# Substitutions in a minibinder against a Blautia LytR/AlgR family response regulator

The target, from a Blautia transcription factor of the LytR/AlgR response regulator family, has the sequence: MNIAICDDEILFTRELSSLLTHWAEKNDFSLTLYSYSNGDDLLTALRTIPVDLIFLDIIMPLLNGIDTAREIRSMGLTVPVIFLTSSREFALDSYDVKAFHYLLKPVNTLKLFSVMDDFF

The starting design is a 92-residue minibinder: SEKEITEEEFKKYIEESKKLIEEQIKKFPKEELIKALKIVREHVFKGGNGTITVTTGKGSPLEFPSLKNASPEQIKEYLKFLDEMIEEVEKQ

Predicted complex (target, then binder):
């Protein structure tokens, strides 16, 4: 199972990776996590890497997460996107790109595990 | 702020990766560790852009650094390193 994480904050990326690997351990599940610090690197990777789920920060420099998700859909990809944000202001924008879920930072462990359980 | 991975940083990446793999040899089933290392090898072969973490639901996850700014020669050297480690795990 291939998961991409795209966030420009390395401490958050490490925290999310730790929570996801903990969830996988509890469920005896195999994950491969790919972490990118910007939308352009994520978009480039999606051309060659089959990704089953994307965690995508909304507020990033240059190409923000909403525009990144629009690009993903314009490539013909239907992969589920879970947006990460520090603010509820972007909930309507996430609806427009048909996001799978919307999570507030800092990520609540129980909420994240519920989202992962629903996906798998 | 820019750039190519220095020779010193690259040597550090190799050493940290080697220590990680050696710690996991005793903890992971042999076959699962080989599978994880082959996933990492394929990622590096494609350019190594982005941090990769592989887990099998048992043992500690294997995390490897991004080689985004590595030279083609550094990529080849890292691939050779991974092949050597896969051989070492197979010989257990």
């Amino acid at each position: 199972m291939n998961i991409a994480i795209c966030d420009d904050e390395i401490l958050f990326t490490r925290e999310l990776s730790s929570l996801l690997t903990h969830w996988a351990e509890k469920n005896d599940f195999s994950l491969t996590l790919y972490s990118y610090s910007n939308g352009d690197d994520l978009l480039t990777a999606l051309r060659t890497i089959p990704v089953d789920l994307i965690f995508l920060d909304i507020i990033m420099p240059l190409l923000n997460g909403i525009d990144t998700a629009r690009e993903i859909r314009s490539m013909g990809l239907t992969v589920p996107v879970i947006f990460l944000t520090s603010s509820r202001e972007f909930a309507l924008d996430s609806y427009d790109v048909k996001a799978f879920h919307y999570l507030l930072k800092p990520v609540n462990t129980l909420k994240l595990f519920s989202v992962m359980d629903d996906f798998f | 702020s820019e750039k190519e991975i220095t020779e010193e940083e690259f040597k550090k990446y190799i050493e940290e990766s080697k220590k990680l793999i050696e710690e996991q040899i005793k903890k992971f089933p042999k076959e699962e560790l080989i599978k994880a290392l082959k996933i990492v090898r394929e990622h590096v072969f494609k350019g190594g852009n982005g941090t990769i973490t592989v887990t099998t639901g048992k043992g500690s996850p294997l995390e490897f650094p991004s080689l985004k700014n590595a030279s083609p020669e550094q990529i080849k050297e890292y691939l050779k390193f991974l092949d050597e480690m896969i051989e070492e795990v197979e010989k257990q």

The site centres on a target strand edge. Binder residues Thr51, Thr53, Thr55 and Gly57, in and just beyond the first strand, form backbone hydrogen bonds with target Ser35, Leu33, Leu31 and Phe29, respectively. Binder His43 and Ile52 rest against target Tyr34, while binder Glu63 and Lys68 form salt bridges with Arg14 and Asp41 on the target's helices. All structures and binding effects described here come from a predictive model, not from experiment.

## I39D+I52V+P61A+K68Q

If I39D+I52V+P61A+K68Q is introduced, the binder is predicted to bind worse than the starting design, which remains the current lead. No reliable pose emerges. K68Q removes the charge paired with target Asp41, and I39D puts an acid where a hydrophobic helix residue grazed target Thr32 and Tyr34. Either could be costly, but neither is tested alone.

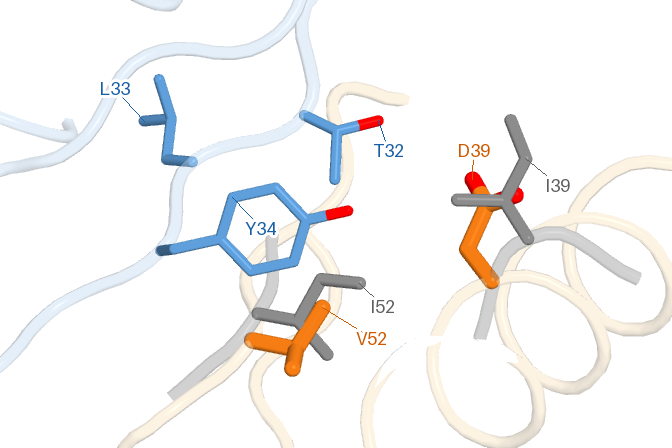
I52V and I39D beside target Thr32, Leu33 and Tyr34, with old side chains gray, new ones orange and target residues blue. These views use one predicted model apiece and draw its polar contacts as dashes; only those that persist from model to model count as bonds in the text.

## I52W

The I52W variant performs far worse than the current lead in the prediction. Binder Ile52 lies against target Thr32 and Tyr34, and with tryptophan there the complex cannot be placed confidently. The indole is probably too bulky to fit beside the paired strands.

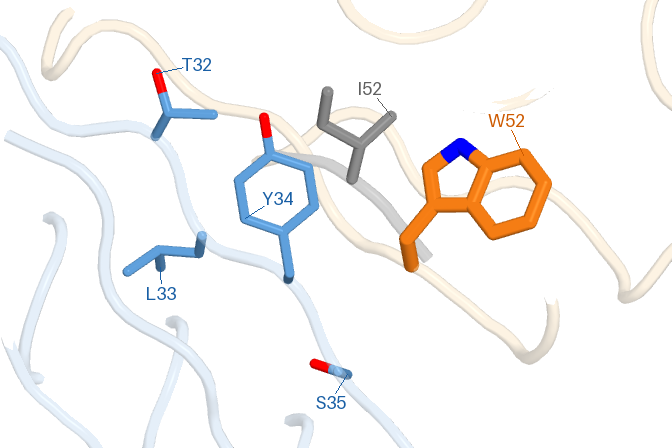
I52W beside the target strand from Thr32 to Ser35.

## P61A

Given P61A, the binder is expected to bind better. Pro61, in its second strand, presses against target Thr21, whereas alanine only brushes it, and binder Gly59 gains a backbone hydrogen bond to target Glu25. Removing the proline ring may let this strand settle more favorably beside the target helix. The variant becomes the current lead.

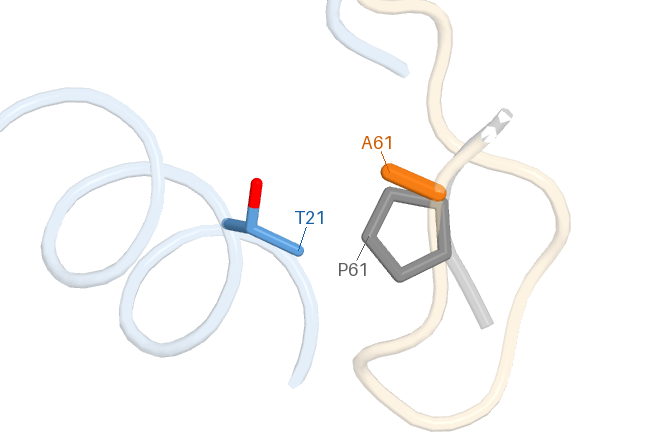
P61A next to target Thr21.

## K38E+N49L+V54I

If K38E+N49L+V54I is made, predicted binding becomes far worse. The pose shifts: binder Leu49 forms a backbone hydrogen bond to target Asp41, and Ile54 meets target Tyr34, whereas Val54 lay near target Leu31 and Thr32. Hydrogen bonds are lost from the binder's Thr55 side chain to target Leu31 and from its Gly59 to target Glu25. Position 38 has no stable target contact with either charge, and the cause of the shift is unresolved.

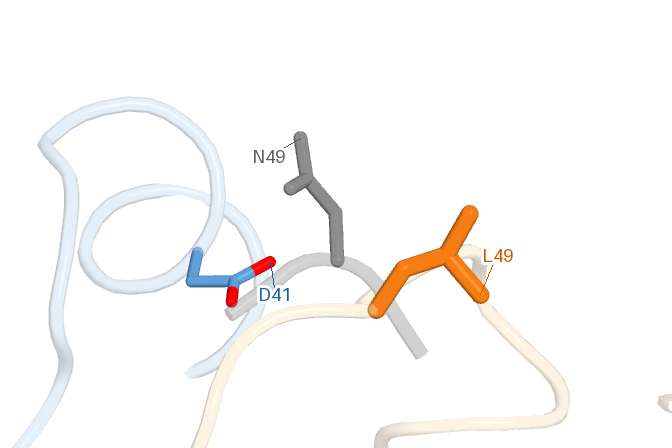
N49L near target Asp41, with the old binder laid onto the new pose.

## I39N+G50Q+I52L+K58S

The I39N+G50Q+I52L+K58S variant is modelled to perform worse than the current lead. The binder again moves, bringing its helix residues Asn39 and Val40 onto target Tyr34 and displacing its His43 toward target Tyr36 and Thr44. Binder Leu52 lacks the contacts isoleucine made, Gln50 and Ser58 find no lasting partner, and Thr55 stops packing against target Leu31. The new helix contacts apparently fail to repay these losses.

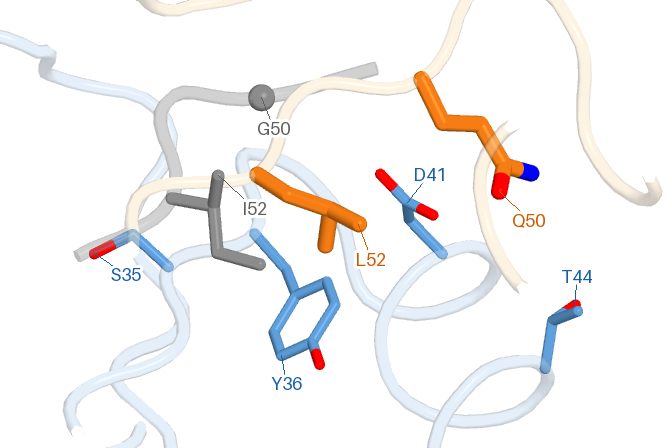
I52L and G50Q with target Ser35, Tyr36, Asp41 and Thr44, the old binder overlaid on the new pose.

## T51D+K58N+S60T

With T51D+K58N+S60T, the binder is expected to bind far worse. No dependable pose is found. Binder Lys58 and Ser60 had only marginal contacts, but Thr51 paired with the backbone of target Ser35. Aspartate is a poor strand former and might disturb that pairing, though its effect is not isolated.

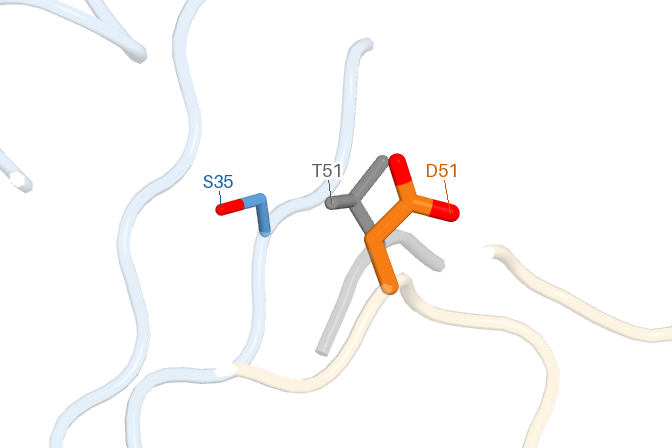
T51D opposite target Ser35.

## G50A+I52V+T55V

If G50A+I52V+T55V is made, the binder is predicted to bind better. Its Ala50 sets a methyl group against target Tyr34 and Tyr36, where glycine offered little, and the smaller Val52 still reaches Tyr34. Binder Val55 gives up threonine's side-chain hydrogen bond but keeps the backbone pairing and nestles among target Thr21, Leu31 and Leu33.

Binder Gly57 regains its pairing with target Phe29, while the bond from binder Gly59 to target Glu25 disappears. Better nonpolar packing plausibly explains the net gain, and all three substitutions carry forward.

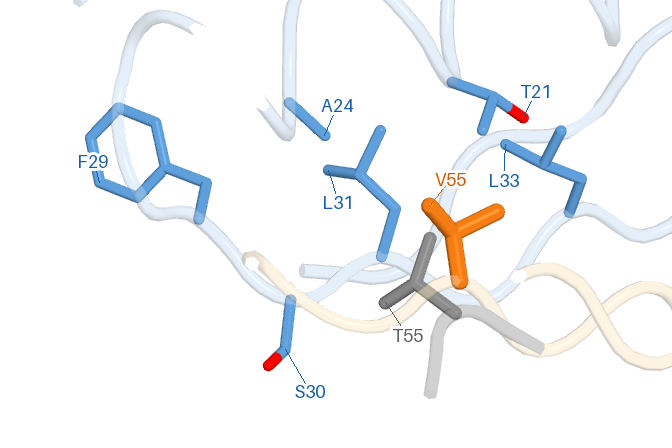
T55V among target Thr21, Ala24, Leu31 and Leu33.

## A50L+V55K+K68Q

The A50L+V55K+K68Q variant fares far worse than the current lead in the computed comparison. Its pose is uncertain, and each substitution is a possible cause. Leucine may crowd target Tyr34 and Tyr36, lysine brings charge to target Leu31 and Leu33, and glutamine cannot form the salt bridge to target Asp41.

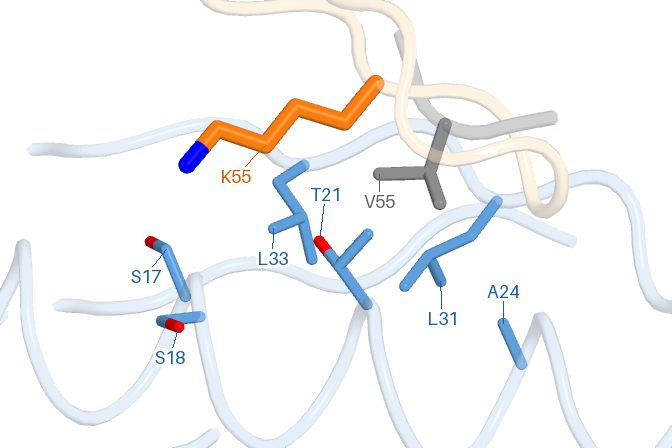
V55K near target Thr21, Leu31 and Leu33.

## A50K+T51V+T56I

Given A50K+T51V+T56I, the binder is expected to bind far worse. The model finds no convincing arrangement. Valine and isoleucine generally suit strands, so suspicion falls on the long, charged Lys50, which replaces the binder's methyl group against the two target tyrosines.

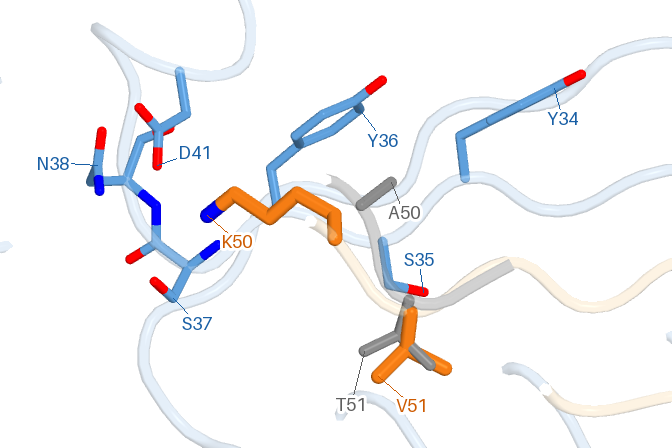
A50K and T51V near target Tyr34, Ser35 and Tyr36, with the variant laid onto the earlier pose.

## H43G+G57Y+K58Q+G59D

If H43G+G57Y+K58Q+G59D is introduced, modelled binding is far worse. No trustworthy pose remains. The binder loses the histidine that met target Tyr34 and the lysine that, in the current lead, forms a salt bridge with target Asp28. Replacing both glycines may also strain the turn between its strands.

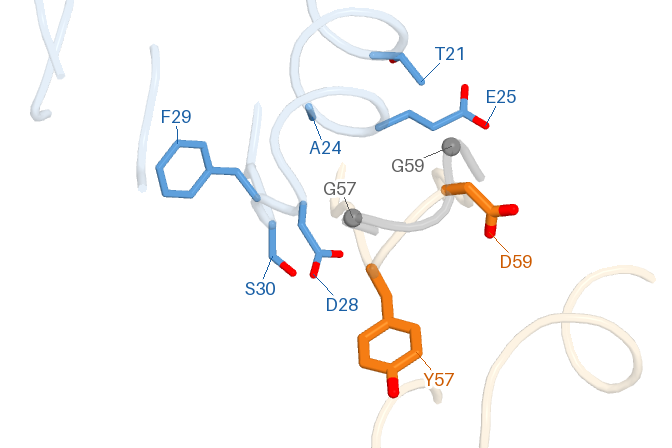
G57Y and G59D near target Glu25, Asp28 and Phe29, with the variant overlaid on the earlier pose.

## A50G+V52I+V55T+T56S

The A50G+V52I+V55T+T56S variant is predicted to perform far worse than the current lead. Three binder positions revert to their starting residues. Gly50 loses the packing against the target tyrosines, and Thr55 recovers a hydrogen bond at the expense of nonpolar contact with target Leu31 and Leu33. Binder Gly57 also parts from target Phe29. The loss exceeds the earlier gain, hinting that Ser56 adds a cost despite its scant contacts.

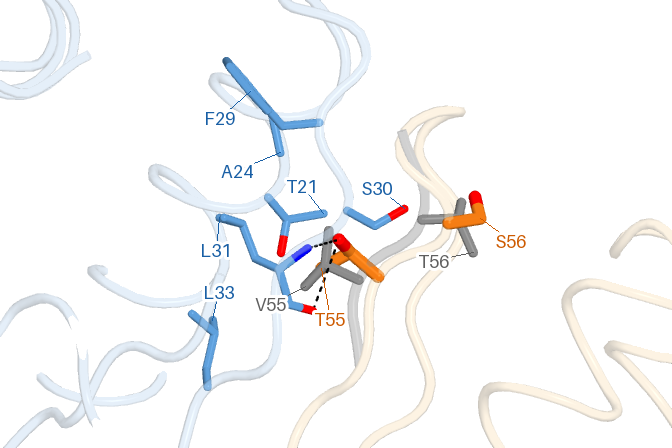
V55T and T56S beside target Thr21, Phe29, Ser30 and Leu31.

## A50V+V52L+G59K+E63Y

With A50V+V52L+G59K+E63Y, the binder is expected to bind far worse. The complex is too uncertain to interpret directly. Two side chains facing target Tyr34 grow, which may crowd it, and E63Y removes the charge that paired with target Arg14.

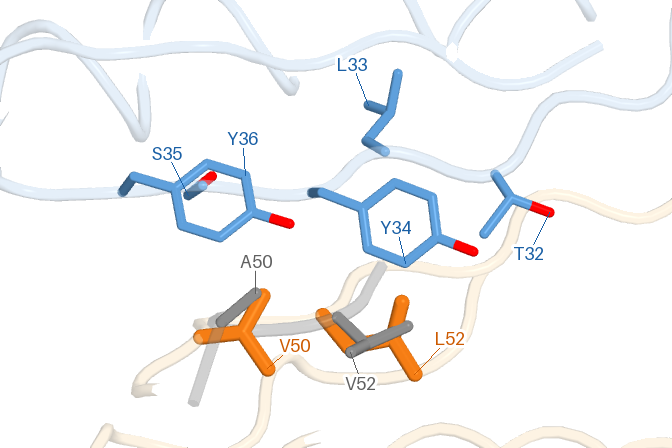
A50V and V52L beside target Thr32, Tyr34 and Tyr36.

## A50R+T51S+A61L+E63P

If A50R+T51S+A61L+E63P is made, computed binding is far worse. Again there is no reliable pose. Arginine may not fit where binder Ala50 met the target tyrosines, while proline removes the salt bridge to target Arg14 and could distort the binder's second strand.

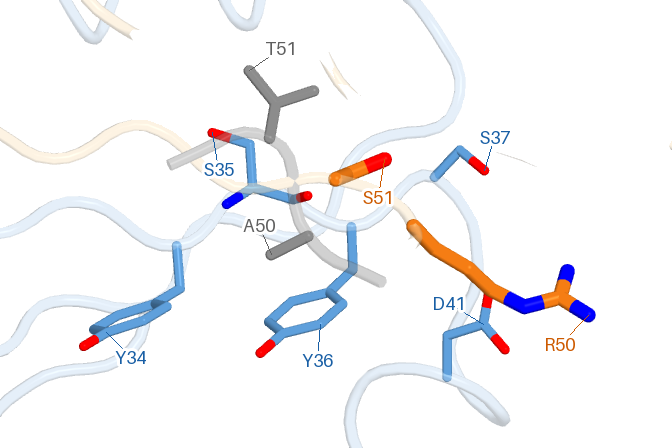
T51S and A50R near target Tyr34, Ser35 and Tyr36, with the variant placed on the earlier pose.

## N49D+V55E+K68H

The N49D+V55E+K68H variant performs worse than the current lead in the model. Target Asp41 loses a hydrogen bond from binder Asn49 and a salt bridge from binder Lys68, and instead faces the like charge of Asp49. Binder Glu55 keeps its backbone pairing but loses target Leu33, and binder Gly57 releases target Phe29. Repulsion and poorer packing may both contribute.

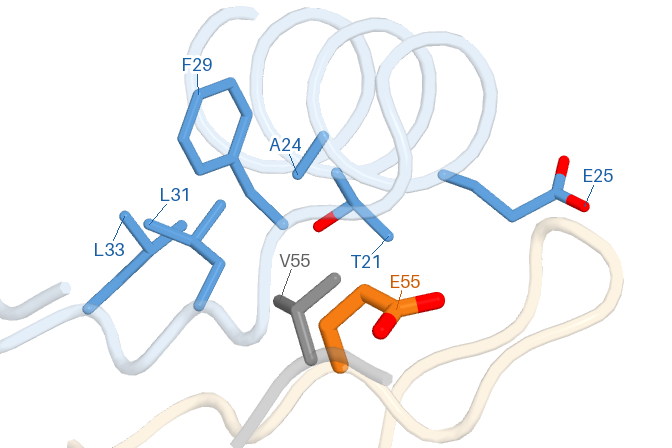
V55E among target Thr21, Glu25, Leu31 and Leu33.

## N49L+T51I+T56N+S60N

Given N49L+T51I+T56N+S60N, the binder is expected to bind better. Its loop residue 49 trades a hydrogen bond to target Asp41 for packing against target Tyr36, Asp41 and Thr44. Binder Ile51 keeps the pairing with target Ser35, while Asn56 has little contact and Asn60 none that persists. Binder Lys46 and Ala50 gain contacts with target Thr48 and Ser35, respectively, although binder Val55 loses target Leu33. A better-seated loop may account for the gain, and all four substitutions enter the current lead.

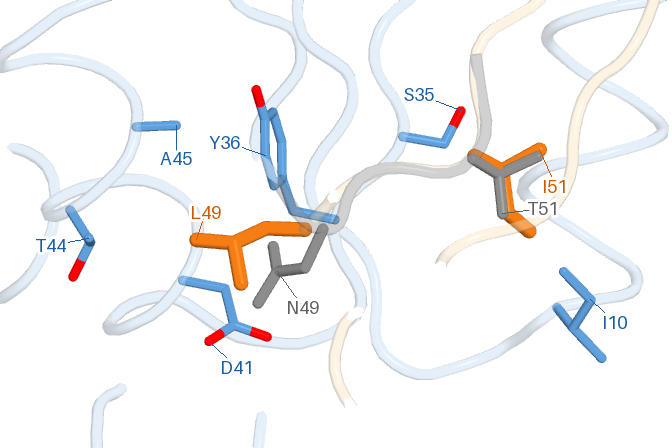
N49L and T51I beside target Ser35, Tyr36, Asp41 and Thr44.

## K11Q+L20A+P29S+V54I

If K11Q+L20A+P29S+V54I is made, the binder is predicted to bind better. Its Ile54 rests on target Thr32, which valine only grazed, although binder Gly57 loses its pairing with target Phe29. The other three positions have no stable target contact and may act through the fold, so Ile54 cannot take sole credit. All four are retained.

N49L and V54I have now each appeared in an improved variant. Their earlier setback may therefore reflect K38E or the different surrounding sequence.

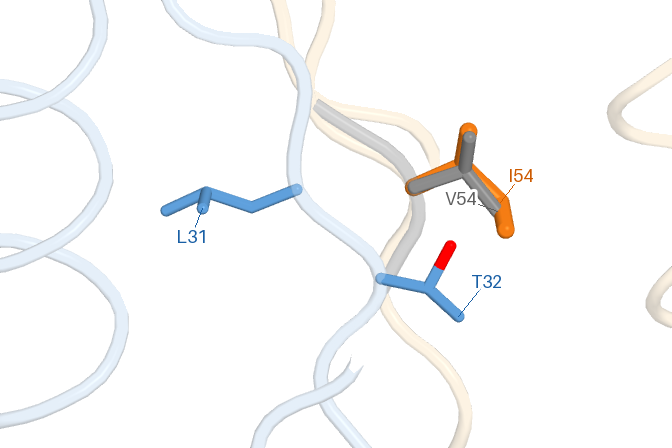
V54I beside target Leu31 and Thr32.

## The resulting design and the target's preferences

The best design carries K11Q+L20A+P29S+N49L+G50A+T51I+I52V+V54I+T55V+T56N+S60N+P61A and is predicted to bind far better than the start. Its sequence is: SEKEITEEEFQKYIEESKKAIEEQIKKFSKEELIKALKIVREHVFKGGLAIVTIVNGKGNALEFPSLKNASPEQIKEYLKFLDEMIEEVEKQ

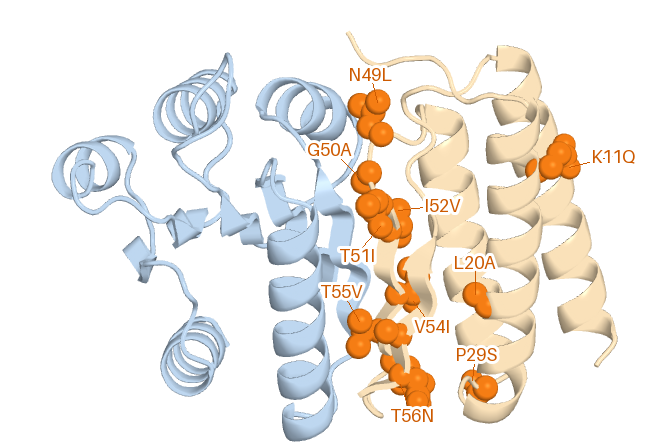
The final complex, with the target pale blue, the binder pale orange and side chains that differ from the start as orange spheres.

The predictions favor a binder strand whose positions 51, 53 and 55 pair with the backbone of target Ser35, Leu33 and Leu31. Along it they favor β-branched side chains: Ile51, Val52, Thr53, Ile54 and Val55. The preceding binder loop does best with leucine at 49 and a small alanine at 50 by target Tyr36, and alanine is preferred to proline at 61, the only gain traced to a single substitution. Every improved design keeps binder His43, Lys46, Glu63 and Lys68, which in the final complex meet target Tyr34, Thr48, Arg14 and Asp41, respectively.

The clearest thing to avoid is tryptophan at binder position 52. With less certainty, because the substitutions come in groups, the predictions also disfavor leucine at 52, residues larger than alanine at 50, charge at 55, aspartate at 49 or 51, and loss of the salt bridges at 63 and 68.